Scientist: The target is bacterial small ribosomal subunit protein uS8: MINYPIGDFLTQIKNASLAGKKTVEVQTSSFIKATARVLQQENYLEDVREEGKKLTLRISYRKKEPIITDIRLISKPGLRIYMARDEIEKRHSPSILIISTPRGVMSSREAIKKGVGGEVIAEIL
The starting binder is a nanobody: QLQLVESGGGLVQAGGSMRLSCAASRNIVEFEMGWHRQAPGKQRELVAKILGEDPEYADSVKGRFTISRDNTKNTVYLQMNSLKVEDTAVYYCAAEGLYESRTYWGQGTQVTVSS

Computed backbone of the complex, before any changes:
């Protein structure tokens, strides 16, 4: 797995959260920006802002603890994991999935609302 | 490997309209698709891009250009309205995948807007 920018981005967010960092800056792409905005919509990140070729964001904390406690990469270049809407809806976990769908990158909650499934990028705990 | 072939370019009068098409050699569902242009002596610049159903436009073309995609035909379109002489350029179709940082490019199609 040599080139996996979305995975690298999510790993960077996880590492920054564990390290107690307040802000993160990464090189932007449409997939990275879309993923960051989903995380912001779910209150895991704040103040997602694109400036030129850079994306900046703030990690959300509550009482000195990051809201994000873990990020688990599910799909990778060599192993792509797909879930239909019904499979997403039947999950037992309260975690949020980040899903790449034909209609864009969205959370598991939005995917259920829109009646779509897709490729599961990550699970956010 | 993804091959992109543009069509629909040509000569048009200022104020006119033109529609560009980009045919892809395989399914484009997982790709962000886009249009870039390069005028003589200038650097290639983004015109429009679309990820899923969410388009994004350069300020210089907002309100005049519309990007769309038909995933069942593996085709991306750029509808260009109210064309100006400064829109004259070679227009390139581009694709960027979720799992790679490289961009796939078409060969380009010339759009010339005359006054």
């Amino acid at each position: 797995m040599i080139n996996y920018p979305i995975g690298d981005f999510l790993t960077q967010i996880k590492n920054a959260s564990l390290a107690g960092k307040k802000t993160v800056e990464v090189q932007t792409s449409s997939f990275i920006k879309a993923t960051a905005r989903v995380l912001q919509q779910e209150n895991y990140l704040e103040d997602v802002r694109e400036e030129g070729k850079k994306l900046t964001l703030r990690i959300s904390y509550r009482k000195k603890e990051p809201i994000i406690t873990d990020i688990r990469l599910i799909s990778k270049p060599g192993l792509r994991i797909y879930m239909a809407r019904d499979e997403i809806e039947k999950r037992h976990s309260p975690s949020i999935l980040i899903i790449s769908t034909p209609r864009g990158v969205m959370s598991s909650r939005e995917a259920i609302k829109k009646g779509v499934g897709g490729e599961v990028i990550a699970e956010i705990l | 490997q993804l091959q992109l072939v543009e069509s629909g370019g040509g000569l048009v009068q200022a104020g006119g309209s033109m529609r560009l098409s980009c045919a892809a050699s395989r399914n484009i569902v997982e790709f962000e698709m886009g249009w870039h242009r390069q005028a003589p002596g200038k650097q290639r610049e983004l015109v429009a891009k679309i990820l899923g159903e969410d388009p994004e436009y350069a300020d210089s073309v907002k309100g005049r250009f519309t990007i769309s995609r038909d995933n069942t035909k593996n085709t991306v379109y750029l509808q260009m309205n109210s064309l100006k002489v400064e829109d004259t350029a070679v227009y390139y179709c581009a694709a960027e995948g979720l799992y790679e940082s490289r961009t796939y490019w078409g060969q380009g199609t010339q759009v010339t807007v005359s006054s």
Where do they meet?

Colleague: The target offers a nonpolar patch around Ile6, Phe31 and Ile121, loops carrying Tyr4, Arg80, Pro102 and Arg103, and further charges at Lys33 and Glu119. The binder's CDR1 lies against Pro102, CDR2 spans Ser30, Lys33 and Arg103, and CDR3 covers the nonpolar patch and reaches Arg80. Numbering runs sequentially along each chain, with no antibody scheme. All structures and outcomes here are computed, not measured.

Scientist: What verdict would you give E53Y with Y99F?

Colleague: Unfavourable; predicted binding drops sharply. In the parent sequence, meaning the best design so far, CDR2's Glu53 forms a salt bridge with target Arg103, and CDR3's Tyr99 hydrogen-bonds to target Glu119. The variant lacks both the charge and the hydroxyl and cannot be placed reliably, so neither change can be singled out.

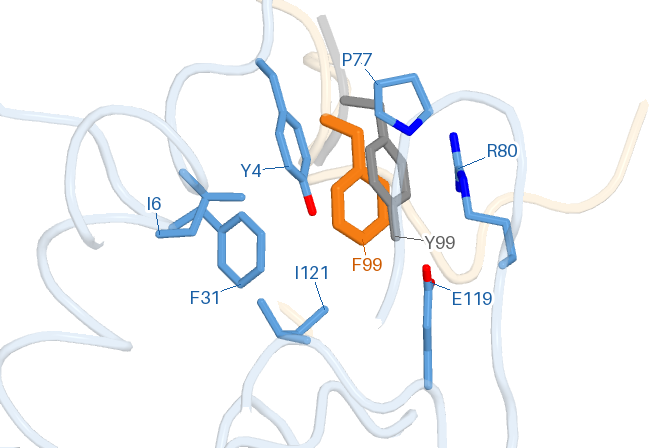
Y99F near target Tyr4, Arg80 and Glu119, with the old side chain gray, the new one orange and target residues blue. In every panel, a dashed line is a polar contact in that particular model; the discussion ignores those that don't recur across predictions.

Scientist: Estimate whether V29A improves, impairs or maintains binding.

Colleague: It likely improves it. Valine and alanine at this CDR1 position both rest against target Pro102, so the contacts don't explain the gain. V29A joins the parent sequence.

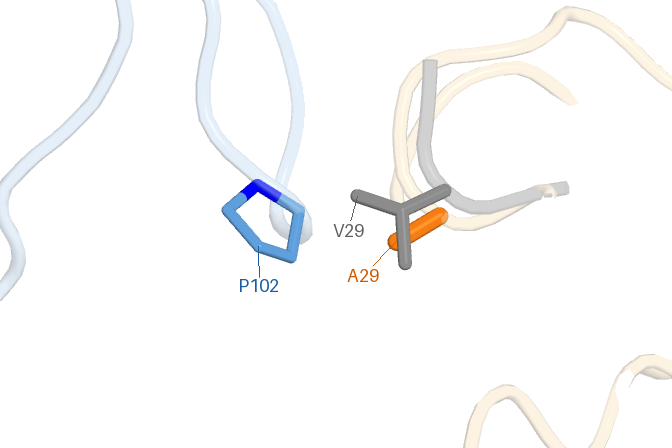
V29A beside target Pro102.

Scientist: Is it true that A29S with Y99N would leave binding unaffected?

Colleague: No, predicted binding falls steeply, and no dependable complex emerges. Serine adds polarity beside target Pro102, while asparagine replaces a ring lying against target Tyr4, Lys76 and Pro77 with a short amide. Either could weaken the packing.

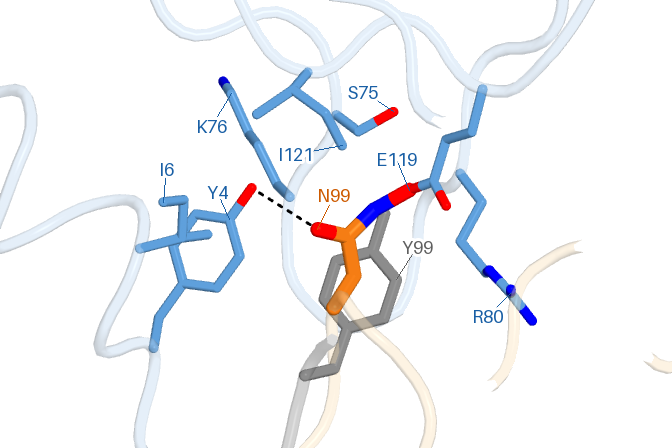
Y99N near target Tyr4, Lys76, Arg80 and Glu119.

Scientist: Does G52F hurt binding?

Colleague: Yes, it is predicted to hurt badly. Gly52 in CDR2 just skims the target loop from Pro102 to Gly104. With phenylalanine the binder has no convincing placement, perhaps because the ring lacks room there.

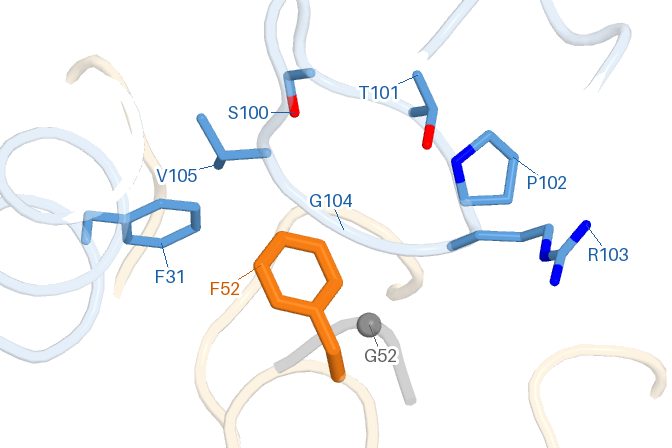
G52F beside target Pro102, Arg103 and Gly104.

Scientist: How does E53Y alone fare against the parent sequence?

Colleague: It fares far worse in the prediction. Binder Glu53 both lies against target Arg103 and pairs with its charge. Neutral tyrosine cannot form that salt bridge, and the binding mode becomes uncertain, which suggests that the charge pair is an anchor.

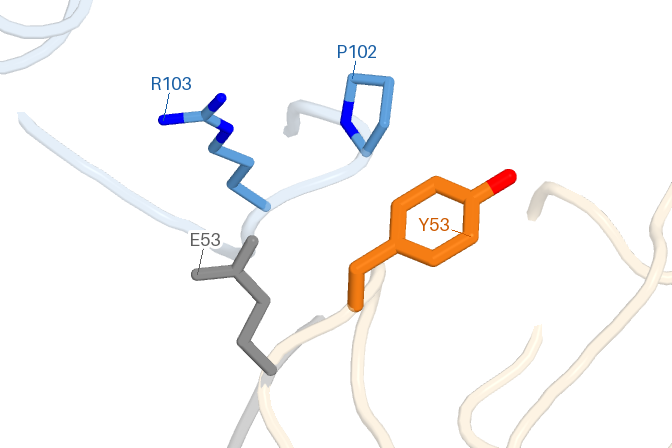
E53Y near target Pro102 and Arg103.

Scientist: Imagine a variant differing only by Y99G. How would its affinity compare?

Colleague: Its predicted affinity is much lower. Binder Tyr99 touches target Tyr4, Lys76, Pro77, Arg80 and Glu119, whereas the glycine variant has no trustworthy fit. In this parent sequence, losing the side chain may remove too much packing or loosen CDR3.

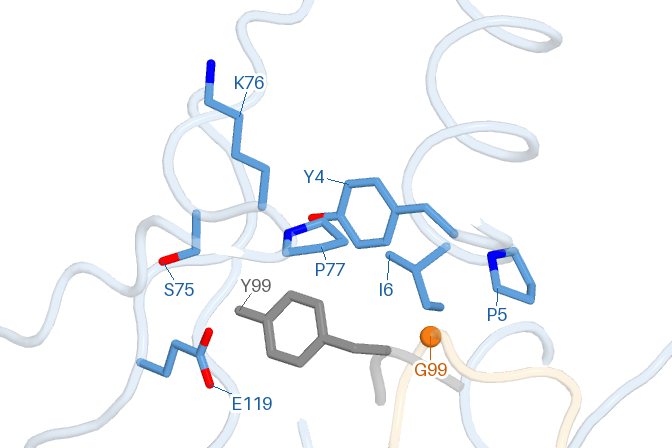
Y99G laid onto the parent's pose, near target Tyr4, Lys76, Pro77 and Glu119.

Scientist: What is your verdict on F31I in the binder?

Colleague: Unfavourable; modelled binding goes down a long way, with no reliable docking. The binder's Phe31, in CDR1, has no lasting contact with the target, so contacts offer no explanation. Its ring may support the loop's shape.

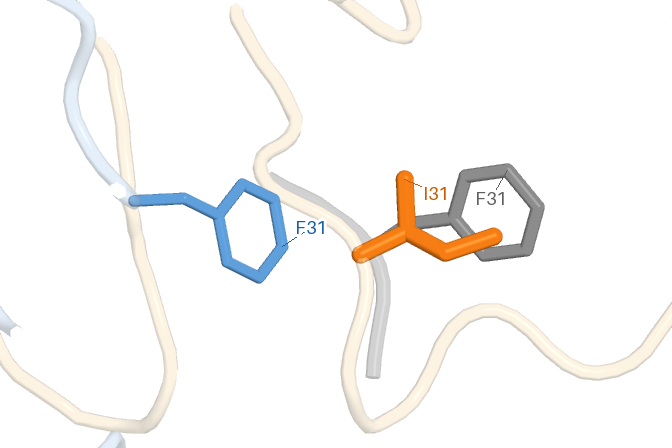
Binder F31I laid onto the parent's pose, with the target's own Phe31.

Scientist: Would you expect E30L to improve, impair or maintain binding?

Colleague: It likely improves it. CDR1's Glu30 pairs with target Arg80 in the starting design, but in the current parent it lacks that bridge and still sits near the negative target Glu119. Leucine settles against target Thr101 and Pro102, probably trading repulsion for nonpolar packing. E30L is carried forward.

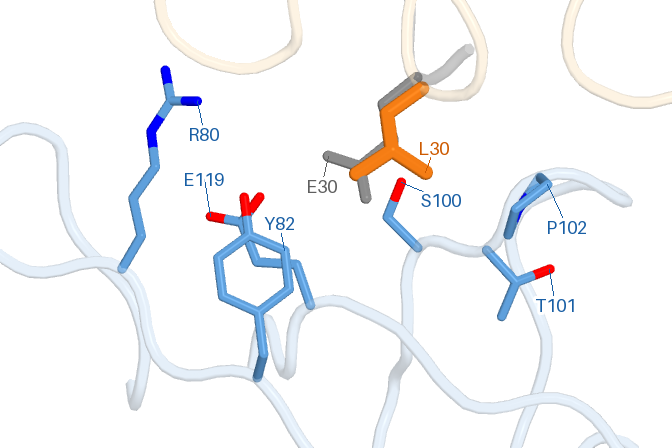
E30L among target Arg80, Thr101, Pro102 and Glu119.

Scientist: Would Y99L with E100D leave binding unaffected?

Colleague: No, binding is expected to drop greatly. Binder position 99 loses its ring and the hydroxyl that bonds to target Glu119. Its CDR3 neighbour Glu100, which has no persistent target contact, is shortened. The resulting complex is too uncertain to show which matters.

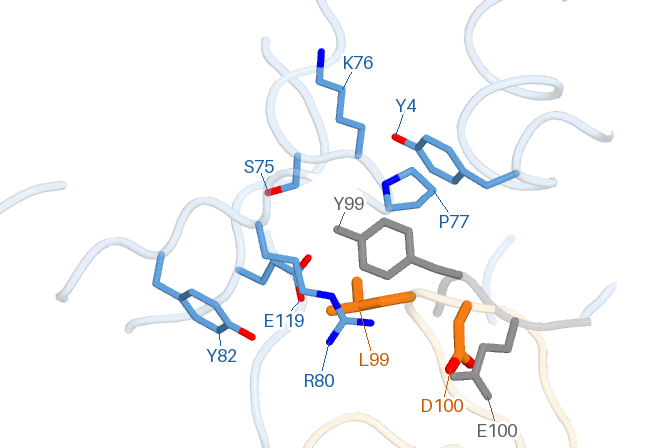
Y99L and E100D laid onto the parent's pose, near target Tyr4, Arg80 and Glu119.

Scientist: Does Y99L alone hurt binding?

Colleague: No, predicted binding is essentially unchanged. Leucine keeps the packing against target Tyr4, Ser75, Lys76, Pro77 and Arg80, so the lost hydrogen bond to Glu119 seems dispensable. A close approach between binder Glu56 and target Glu50 also disappears. This implicates E100D in the previous result, at least alongside Leu99. The parent sequence keeps Tyr99.

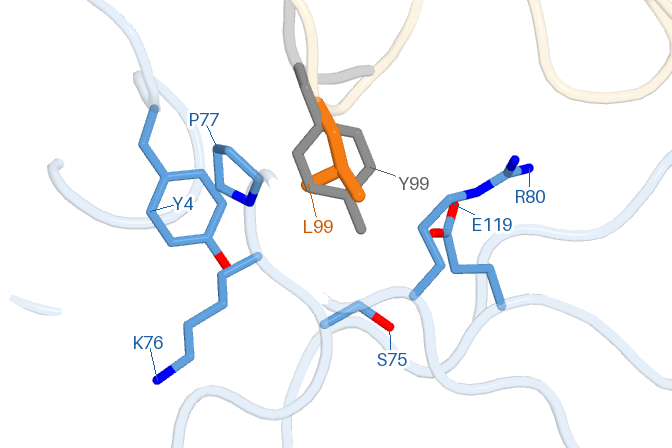
Y99L among target Tyr4, Ser75, Lys76, Pro77 and Arg80.

Scientist: How does L30G fare?

Colleague: It is predicted to fare worse. Binder Leu30's packing against target Thr101 and Pro102 disappears, and glycine only grazes target Phe31. Leucine therefore seems to contribute useful contact, beyond simply removing a charge.

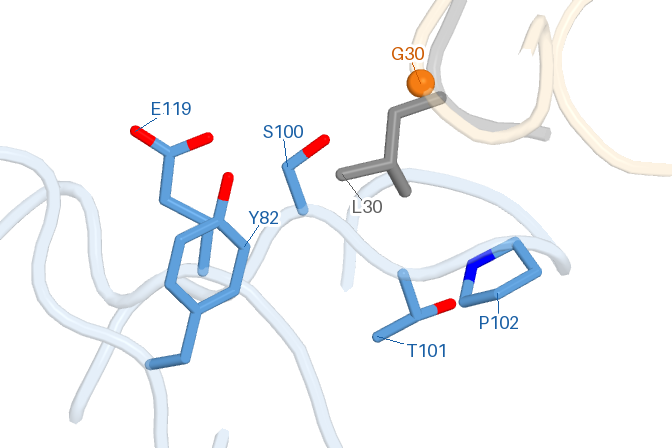
L30G near target Thr101, Pro102 and Glu119.

Scientist: Suppose the only difference is L51V. How would affinity compare?

Colleague: Computed affinity is far lower. Leu51 in CDR2 presses against target Ser30 and Phe31, and the valine variant finds no clear binding position. Being shorter and branched nearer the backbone, valine may not reach that surface.

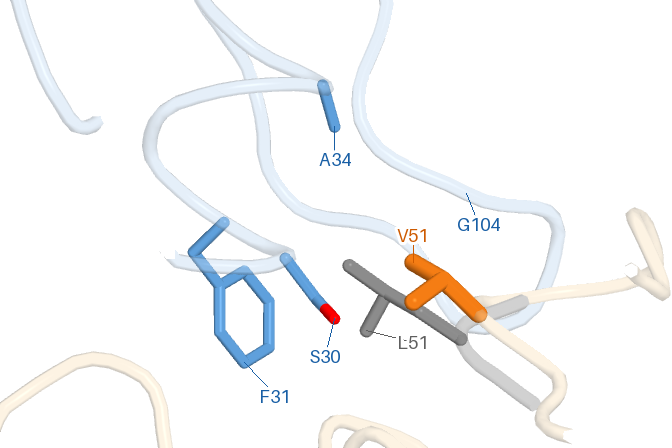
L51V near target Ser30, Phe31 and Ala34.

Scientist: What verdict does L98M get?

Colleague: Favourable; predicted binding goes up. At this CDR3 position, methionine keeps leucine's contacts with target Ile6, Phe31 and Ile121 and also reaches Glu119. Its longer, flexible chain may follow the nonpolar patch more closely. L98M enters the parent sequence.

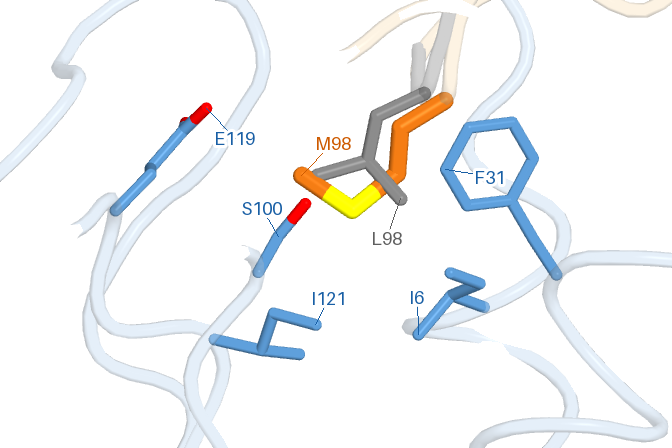
L98M among target Ile6, Phe31, Glu119 and Ile121.

Scientist: Estimate the effect of E96Q on binding.

Colleague: It likely maintains it. Glutamate and glutamine at this CDR3 position both merely brush target Phe31, so the charge appears to matter little. The change isn't kept.

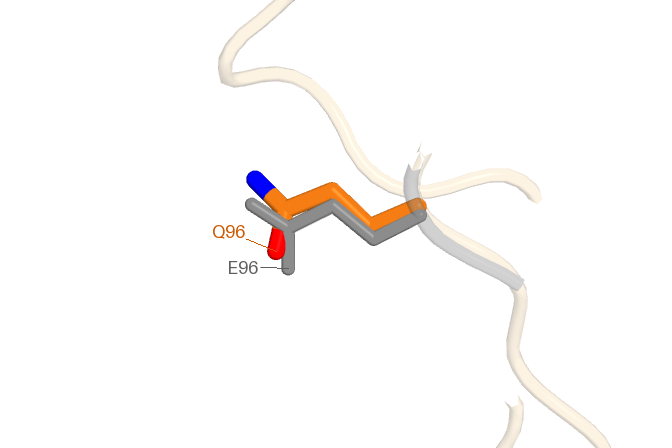
E96Q, with no target residue close enough to be drawn.

Scientist: Is it true that E100L leaves binding unaffected?

Colleague: Yes, essentially so in the prediction. Binder Glu100 makes only glancing contact with target Asn3, and leucine finds no regular partner, so little seems lost or gained. Glu100 stays.

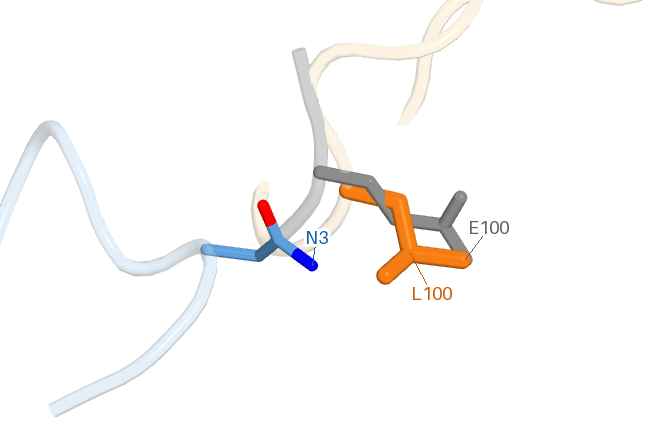
E100L near target Asn3.

Scientist: Do E96I and Y99L together hurt binding?

Colleague: No, they are predicted to help. Binder Ile96, like the glutamate, hardly meets target Phe31. Leu99 holds target Tyr4, Ser75, Lys76 and Arg80 but gives up Pro77 and Glu119. Meanwhile, binder Glu32 gains contact with target Phe31, and binder Met98 exchanges target Glu119 for Val105, suggesting a small resettling. Y99L is neutral in an earlier parent, but no variant isolates E96I, so the credit belongs to the pair. Both are carried forward.

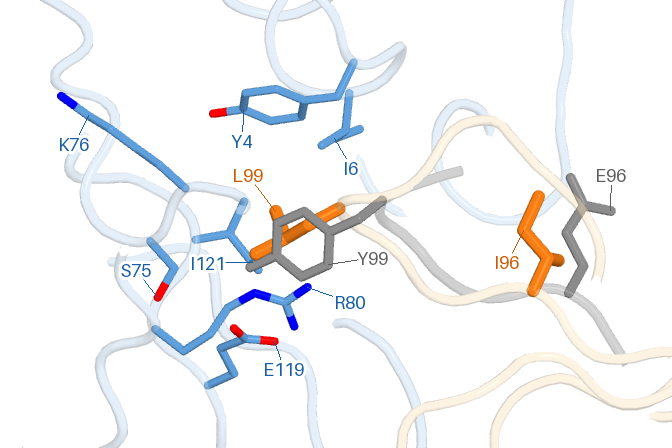
E96I and Y99L, with target Tyr4, Ser75, Lys76 and Arg80.

Scientist: How does G52W with L99M fare?

Colleague: It fares far worse, with no credible modelled complex. Tryptophan adds great bulk beside target Pro102 to Gly104, while methionine replaces the leucine against target Tyr4 and Arg80. G52F makes crowding at binder position 52 a reasonable suspect, but the two changes aren't separated.

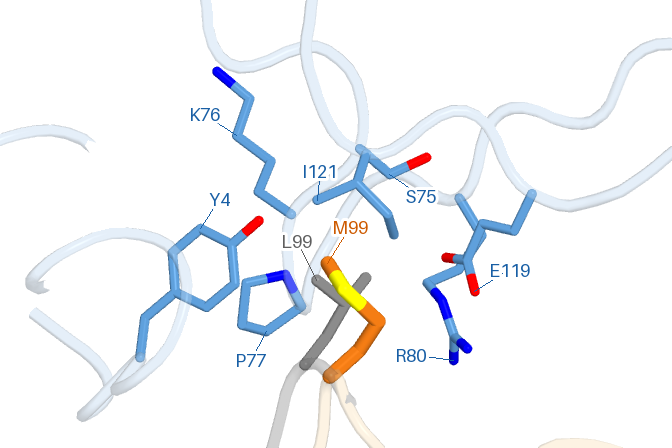
L99M near target Tyr4, Ser75, Lys76 and Arg80.

Scientist: Imagine the parent sequence with just L99G. How would its affinity compare?

Colleague: Predicted affinity is comparable. Leucine's packing gives way to faint contacts with target Asn3 to Ile6 and Arg80. Binder Glu32 shifts its packing from target Phe31 to Ser30. Binder Met98 shifts from target Val105 to Glu119 and gains a backbone hydrogen bond to Arg80, which may compensate. Given Y99G, tolerance of glycine seems to depend on the surrounding sequence. Leu99 stays.

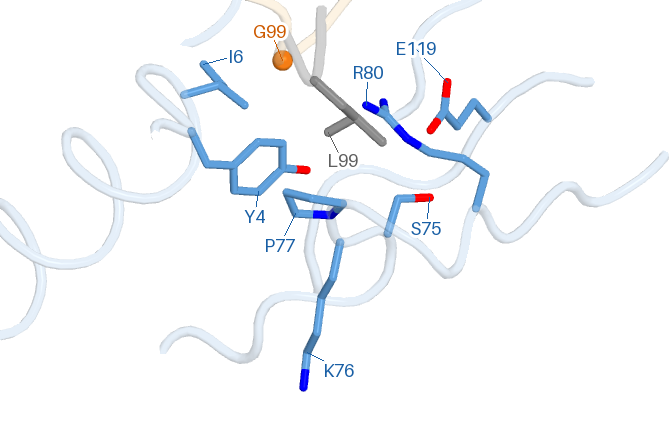
L99G near target Tyr4, Ile6, Lys76 and Arg80.

Scientist: What verdict would you give G52M?

Colleague: Unfavourable; computed binding falls heavily. Methionine makes firmer contact than glycine with target Pro102 and Gly104, but binder Glu53 loses both its packing and its salt bridge with target Arg103. Bulk here apparently disrupts a more valuable interaction next door, so Gly52 stays.

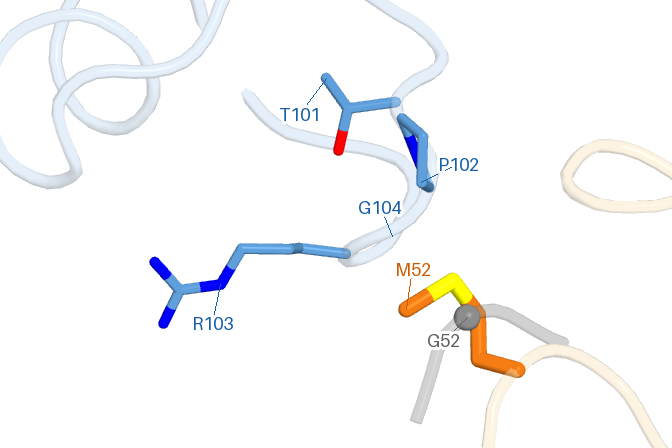
G52M beside target Pro102, Arg103 and Gly104.

Scientist: Which design is best overall?

Colleague: The one carrying V29A, E30L, E96I, L98M and Y99L. Its interface is modelled with confidence, and it is predicted to bind far better than the start. Its sequence is: QLQLVESGGGLVQAGGSMRLSCAASRNIALFEMGWHRQAPGKQRELVAKILGEDPEYADSVKGRFTISRDNTKNTVYLQMNSLKVEDTAVYYCAAIGMLESRTYWGQGTQVTVSS

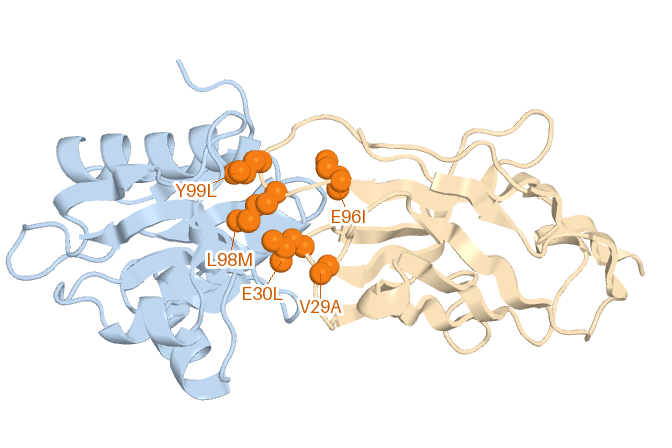
The final complex, with the target pale blue, the binder pale orange and side chains that differ from the start as orange spheres.

Scientist: What does this target want from a binder?

Colleague: The predictions favour nonpolar packing flanked by matched charges. In CDR1, that means a small alanine at 29 against target Pro102 and leucine at 30 against Thr101 and Pro102. In CDR2, it means leucine at 51 against target Ser30 and Phe31, glycine at 52, and glutamate at 53 paired with target Arg103.

In CDR3, they favour methionine at 98 on target Ile6, Phe31, Val105 and Ile121, together with the binder's Ile96 and Leu99. Position 99 can do without a hydrogen bond to target Glu119, though what it tolerates depends on context. The final model also has binder Glu32 and Lys49 hydrogen-bonding to target Ser30, and salt bridges from binder Glu56 to target Lys33 and binder Glu100 to target Arg80, but no variant isolates those bonds.

The predictions argue against bulk at binder position 52, losing the acid at 53, shortening Leu51, and placing glutamate or glycine at 30. They also favour keeping the binder's Phe31 and avoiding aspartate at 100 beside Leu99, since even residues with little target contact can be costly to change.